# Shaping a nanobody against SdhE

We began with a nanobody of 117 residues, set against a largely helical face of the FAD assembly factor SdhE from Shewanella oneidensis. All the structures and binding effects here came from computation rather than measurement.

The target: MELMNIARVRWACRRGMLELDVLFQPFVDNVYQDLSDEDKVLFIRLLECEDPELFAWFMGHEVCPDPELARMVVQVRGRAAP

The starting nanobody: EVQLVESGGGLVQPGGSLTLSCAASGFSITYSIMAWYRQAPGKKRELVAFILLLGTAKYMDSVKGRFTISRDNAKNSVYLQMNSLRAEDTAVYYCAAESVVTGEESWGQGTLVTVSS

The two are predicted to dock like this:
């Protein structure tokens, strides 16, 4: 049985927008639990952002103004940005 | 010592409102996902609502629009505003904290809410 913490984080990853879901779901399933404590907190703070902001950052239409969240955007994308 | 203490339960008529409070001591809720659960007689305990670190809240479908979870990290407290109460909301309500950092869970002792005419 998975930890209750990850179940709630996984619930928060369900955005209902395909572009975000295909990024968040593999990350929470495969990466989240191995993150440092600081990065786990940072990921949860990222999930608290609004979907239009997240979409703009992940698609490269805008740069996230918060340096810590910008770093997490890169990690969730999973590769060096363009 | 880590402790969560619920208060604010009671008897209320259908359509009424209650505010539940959960005061934490022995740890800071700042890095915890906070939640309210409830357990009606003869039923499994169920998640009602949870709230992330900066205030983003999620709700089970049956309470959406009627219940509001909130947190006040400065007061180390979590609240559940319950409006438009129904008989099926009758249950013992539990506050829970889930540390993002340690993965540890903490539970309160529960507060009884009875919705009856």
């Amino acid at each position: 049985m998975e930890l209750m913490n990850i179940a709630r984080v996984r619930w928060a990853c369900r955005r209902g927008m395909l572009e975000l879901d295909v990024l968040f779901q593999p990350f929470v399933d495969n990466v989240y639990q191995d993150l440092s404590d600081e990065d786990k907190v940072l990921f949860i703070r990222l999930l608290e952002c609004e979907d239009p902001e997240l979409f703009a950052w992940f698609m490269g239409h805008e740069v996230c103004p918060d340096p810590e969240l910008a770093r997490m955007v890169v990690q969730v994308r999973g590769r060096a940005a363009p | 010592e880590v402790q969560l203490v619920e208060s604010g339960g009671g008897l209320v008529q259908p359509g009424g409102s209650l505010t539940l409070s959960c005061a934490a001591s022995g740890f800071s809720i700042t890095y915890s996902i906070m939640a309210w659960y409830r357990q009606a007689p003869g039923k499994k305990r169920e998640l009602v609502a949870f709230i992330l670190l900066l205030g983003t809240a999620k709700y089970m479908d049956s309470v959406k629009g009627r219940f509001t979870i909130s947190r006040d990290n400065a007061k180390n407290s979590v609240y559940l505003q319950m409006n438009s109460l129904r008989a099926e909301d009758t249950a013992v309500y539990y506050c829970a904290a889930e540390s993002v950092v340690t993965g540890e869970e903490s539970w309160g002792q529960g507060t009884l809410v009875t919705v009856s005419s």

Residues are numbered sequentially along each chain, without an antibody numbering scheme. The binder's CDR2 loop gathered around target Glu48, hydrogen bonding to it through the backbone of residues 53 to 56. Binder Leu47 and Phe50 lay against target Arg8 and Trp11, while CDR3 reached target Met4 and Asn5 and the helix running from Asp37 through Ile44.

## 1. E98V

Our first substitution, E98V, replaced a CDR3 glutamate that touched target Met4 and Asn5 and hydrogen bonded to the Asn5 backbone. The variant was predicted to bind less avidly than the starting design, which remained the current lead.

Valine touched target Asn5 and Arg8 but gave up Met4 and the hydrogen bond, and several contacts elsewhere rearranged. An acidic side chain probably suited this spot, close to a positively charged arginine, better than a hydrocarbon did.

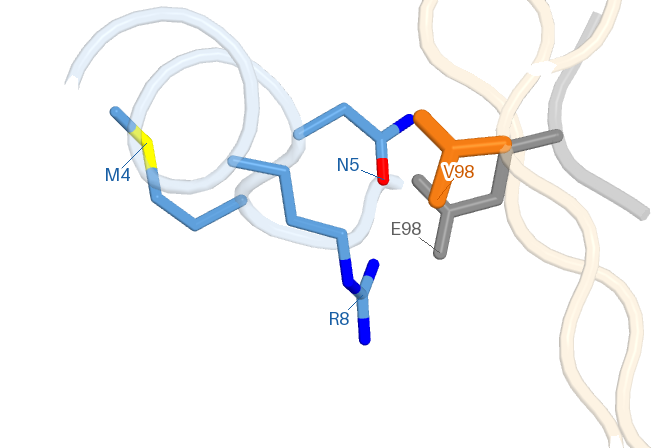
E98V beside target Met4, Asn5 and Arg8, with the old side chain in gray, the new one in orange and target residues in blue. These views use one predicted model apiece and draw its polar contacts as dashes; the description keeps to bonds found in a majority of the models.

## 2. E98L

E98L put leucine in place of that same glutamate, next to target Met4 and Asn5. Here the substitution sharply lowered predicted binding, and Glu98 stayed.

No reliable pose emerged, so we had no new contacts to read. Since both nonpolar replacements fared badly, the missing carboxylate was a plausible common cause.

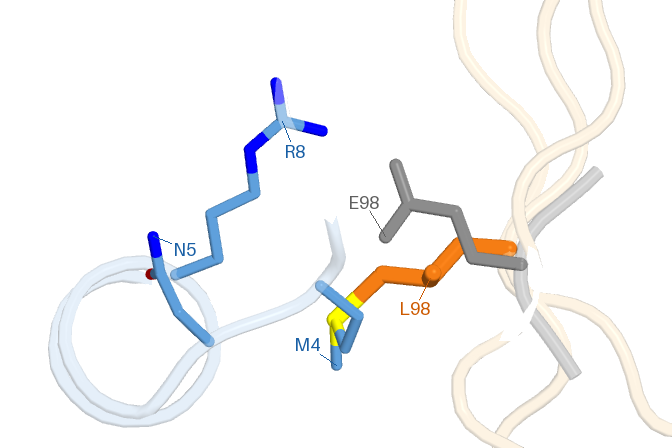
E98L with target Met4, Asn5 and Arg8.

## 3. V100N

Further along CDR3, V100N changed a valine resting against target Lys40, Val41 and Ile44. The variant's modelled grip was looser than before, and it was set aside.

The nanobody shifted its pose, and the asparagine met target Met1 instead. A polar amide was probably a poor match for the greasy patch that valine had covered.

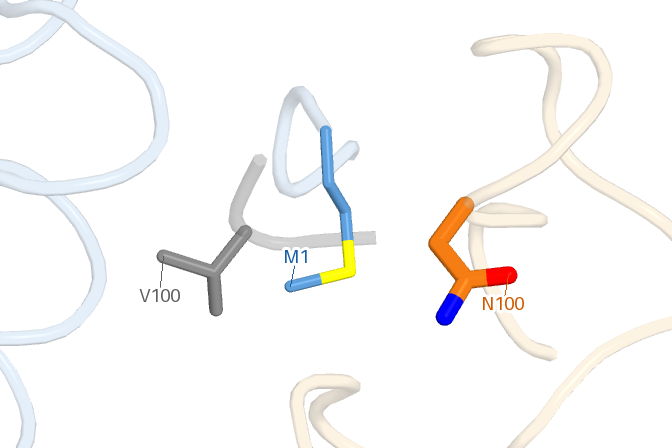
V100N near target Met1, with the old binder laid onto the new pose.

## 4. Y31V

Over in CDR1, Y31V shrank a tyrosine that leaned on target Val41. Against the current lead, the computed outcome was essentially flat, so Tyr31 stayed.

The valine only grazed Val41, and a few contacts with target Met4 and Arg8 slipped away elsewhere. Apparently the aromatic ring was not essential.

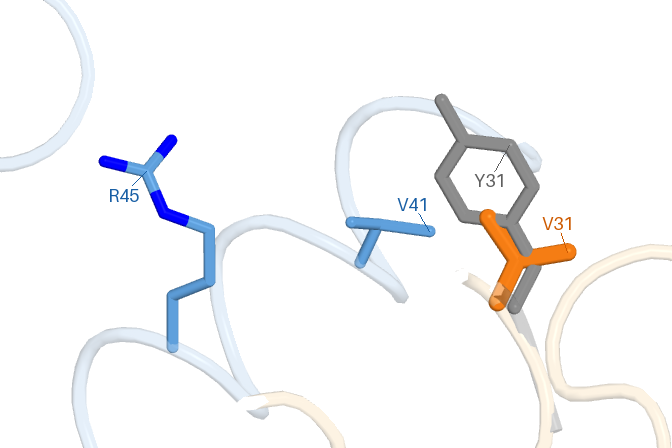
Y31V with target Val41 and Arg45.

## 5. L54K

In CDR2, L54K replaced a leucine that touched target Arg45 and Glu48 and made a backbone hydrogen bond to the latter. It yielded a binder expected to grip more firmly, and this became the current lead.

Lysine kept both interactions with Glu48 but brought its positive charge close to Arg45. Attraction to the glutamate may have outweighed that repulsion, though the contacts alone did not explain the gain.

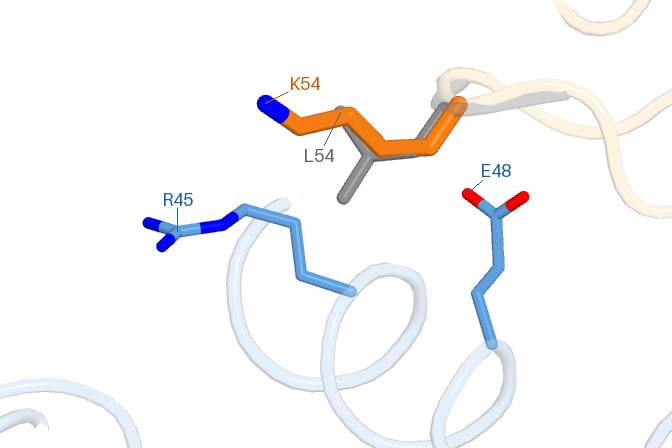
L54K with target Arg45 and Glu48.

## 6. E105T

E105T exchanged a CDR3 glutamate, which lay against target Met4, for threonine. This variant was predicted to bind more avidly than the current lead, so Thr105 was carried forward with Lys54.

Threonine still touched Met4, although binder Tyr37 no longer did. Binder Glu98 gained contact with target Arg8 and lost its hydrogen bond to Asn5, which suggested that this bond was dispensable. A small, uncharged residue may have been a better neighbour for methionine, or the benefit may have come through Glu98.

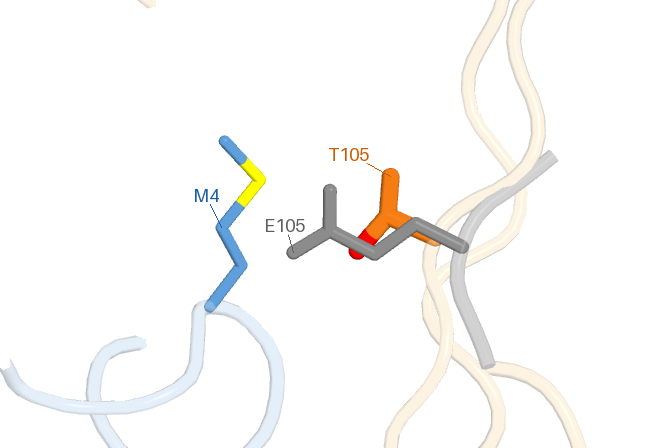
E105T with target Met4.

## 7. K54F

K54F returned to binder position 54, where lysine touched target Glu48 and the like-charged Arg45. Here the substitution raised predicted binding, and the current lead now carried Phe54 and Thr105.

Phenylalanine preserved the backbone hydrogen bond to Glu48 and spread across target Val41, Ile44, Arg45 and Glu48. Hydrophobicity alone could not be the explanation, because lysine had beaten leucine. More likely, the broad ring covered helix surface that neither had reached, while also removing the repulsion.

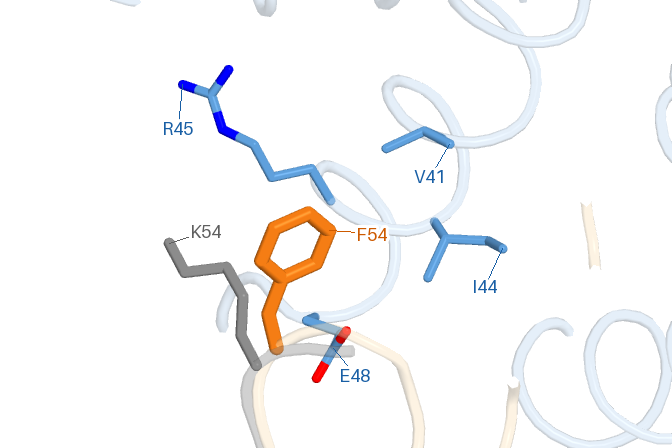
K54F with target Val41, Ile44, Arg45 and Glu48.

## 8. F50Y

F50Y added a hydroxyl to the CDR2 ring that sat against target Arg8 and Trp11. The modelled grip was far looser than before, and Phe50 was retained.

This design could not be placed on the target with confidence. One possible reason was that the ring occupied a snug space, with neither room nor a hydrogen bonding partner for a hydroxyl.

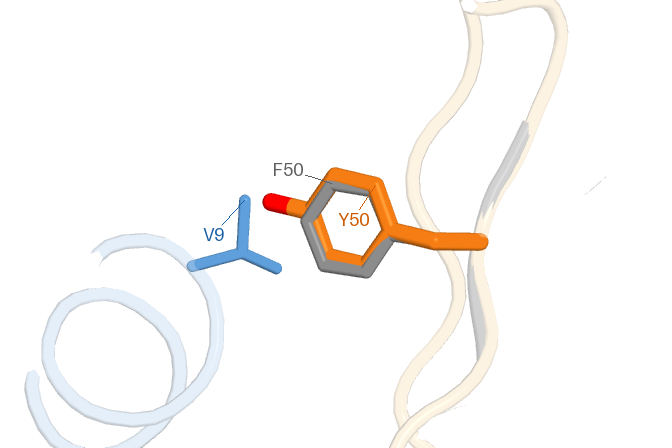
F50Y near target Val9, with the old binder laid onto the new pose.

## 9. K58E

K58E reversed the charge of a CDR2 lysine that rested on target Trp11. The computed outcome was negative for binding, leaving the current lead unchanged.

Glutamate still touched Trp11, and binder Ser99 gained a backbone hydrogen bond to target Asn5, but binder Leu47 lost its hold on the tryptophan. That loss may have mattered, and an electron-rich indole ring also generally prefers a positive neighbour.

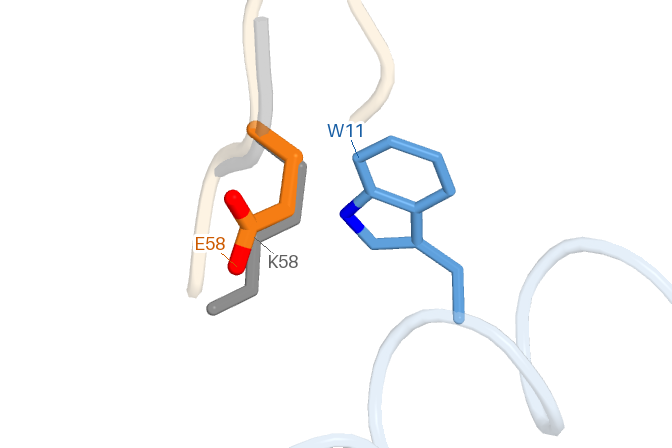
K58E with target Trp11.

## 10. V100W

V100W put tryptophan where the binder's valine now touched target Lys40 and Ile44. It yielded a design predicted to grip far less firmly than the current lead, and it was dropped.

There was no trustworthy pose to inspect. The simplest inference was that the double ring was too bulky for a site that accommodated valine.

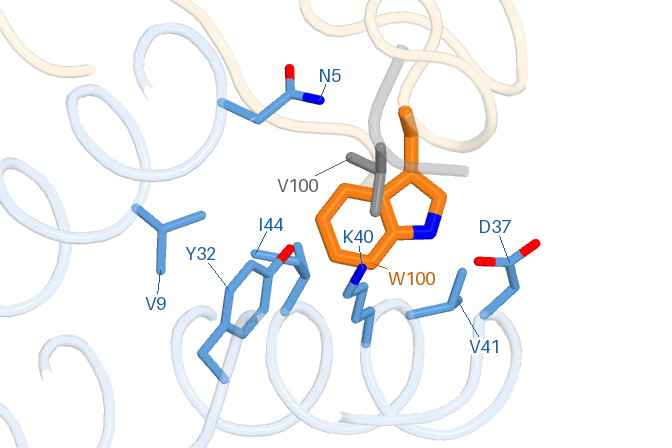
V100W with target Asn5, Val9, Tyr32, Asp37, Lys40, Val41 and Ile44.

## 11. L52M

L52M swapped a CDR2 leucine, in contact with target Glu48, for the more flexible methionine. The variant was expected to bind about as well as the current lead, so Leu52 stayed.

Methionine reached target Val9, Ala12 and Ile44 as well as Glu48. Notice that touching more residues brought no clear benefit, perhaps because holding a flexible chain still carries its own cost.

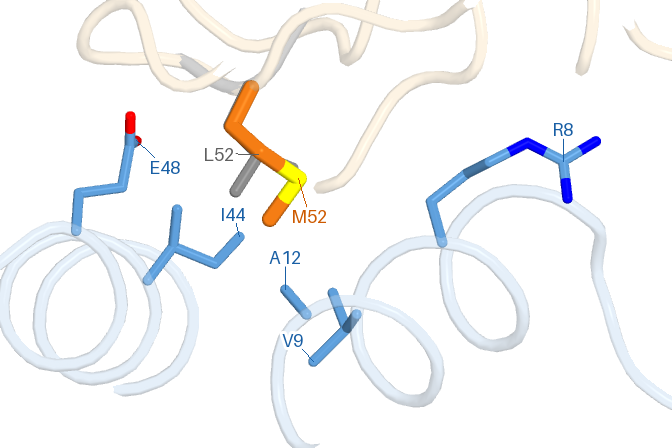
L52M with target Arg8, Val9, Ala12, Ile44 and Glu48.

## 12. V100I

V100I added one carbon to the binder valine beside target Lys40 and Ile44. Here predicted binding held steady, and the substitution was not adopted.

Isoleucine kept both contacts and added target Asn5, while binder Val101 lost touch with target Asp37. Taken with asparagine and tryptophan, this suggested a preference for a modestly sized hydrophobic residue.

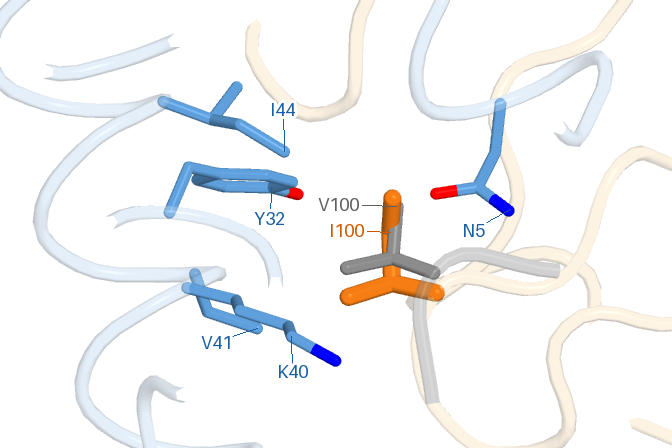
V100I with target Asn5, Tyr32, Lys40, Val41 and Ile44.

## 13. T56G

T56G removed the side chain of a CDR2 threonine that nestled against target Glu48 and hydrogen bonded to it through both hydroxyl and backbone. The modelled grip was slightly looser than before, so Thr56 remained.

Glycine kept only the backbone bond. Binder Phe54 lost target Ile44, and binder Lys58 came near the like-charged target Arg15, although binder Ser99 gained a backbone bond to target Asn5. The surviving backbone bonds to Glu48 may have kept the penalty small.

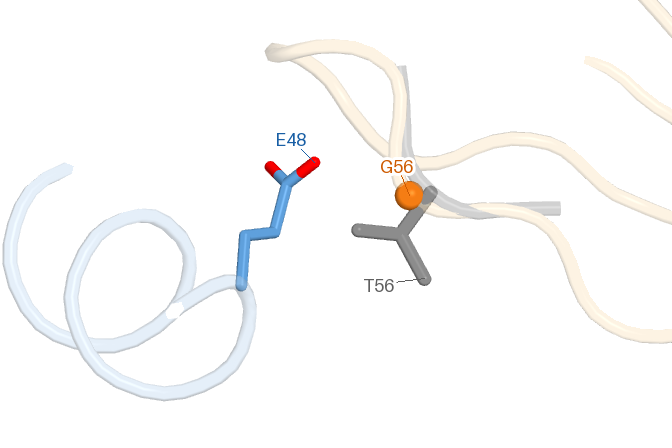
T56G with target Glu48.

## 14. Y31M

Y31M put methionine in place of the CDR1 tyrosine lying on target Val41. Compared with the current lead, the computed effect on binding was negative, and the tyrosine was kept.

Methionine made only glancing contact with Val41. Valine had done the same at no evident cost, so that contact did not explain the difference.

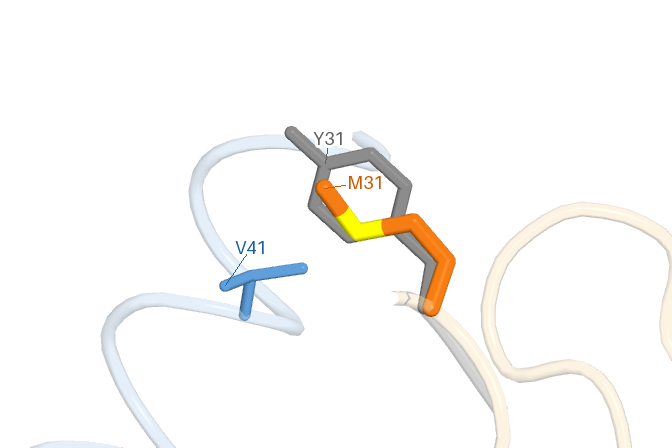
Y31M with target Val41.

## What SdhE wants from a binder

The best design overall was the seventh, carrying L54F/E105T relative to the start. It was predicted to bind far better than the starting nanobody, with a confidently modelled interface.

Its sequence: EVQLVESGGGLVQPGGSLTLSCAASGFSITYSIMAWYRQAPGKKRELVAFILLFGTAKYMDSVKGRFTISRDNAKNSVYLQMNSLRAEDTAVYYCAAESVVTGETSWGQGTLVTVSS

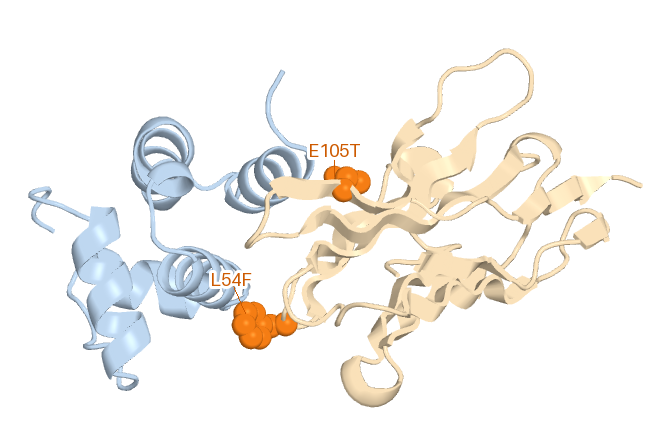
The whole final complex, with the target in pale blue, the binder in pale orange and the side chains changed by L54F/E105T as orange spheres.

The predictions favored a CDR2 loop whose backbone, from residues 53 to 56, hydrogen bonded to target Glu48, with a little help from Thr56. At binder position 54, they favored a broad aromatic ring lying along the target helix from Val41 to Glu48. Binder Leu47 and Phe50 covered target Arg8 and Trp11, and Lys58 also met the tryptophan.

In CDR3, they favored glutamate at 98, which formed a salt bridge with target Arg8 in the final model, valine or isoleucine at 100, and the small, neutral threonine at 105 beside target Met4. Elsewhere in the binder, position 52 tolerated methionine, and position 31 tolerated valine but not methionine.

The predictions argued against nonpolar replacements for binder Glu98, a polar or very bulky residue at 100, a hydroxyl on the ring at 50 and a negative charge at 58.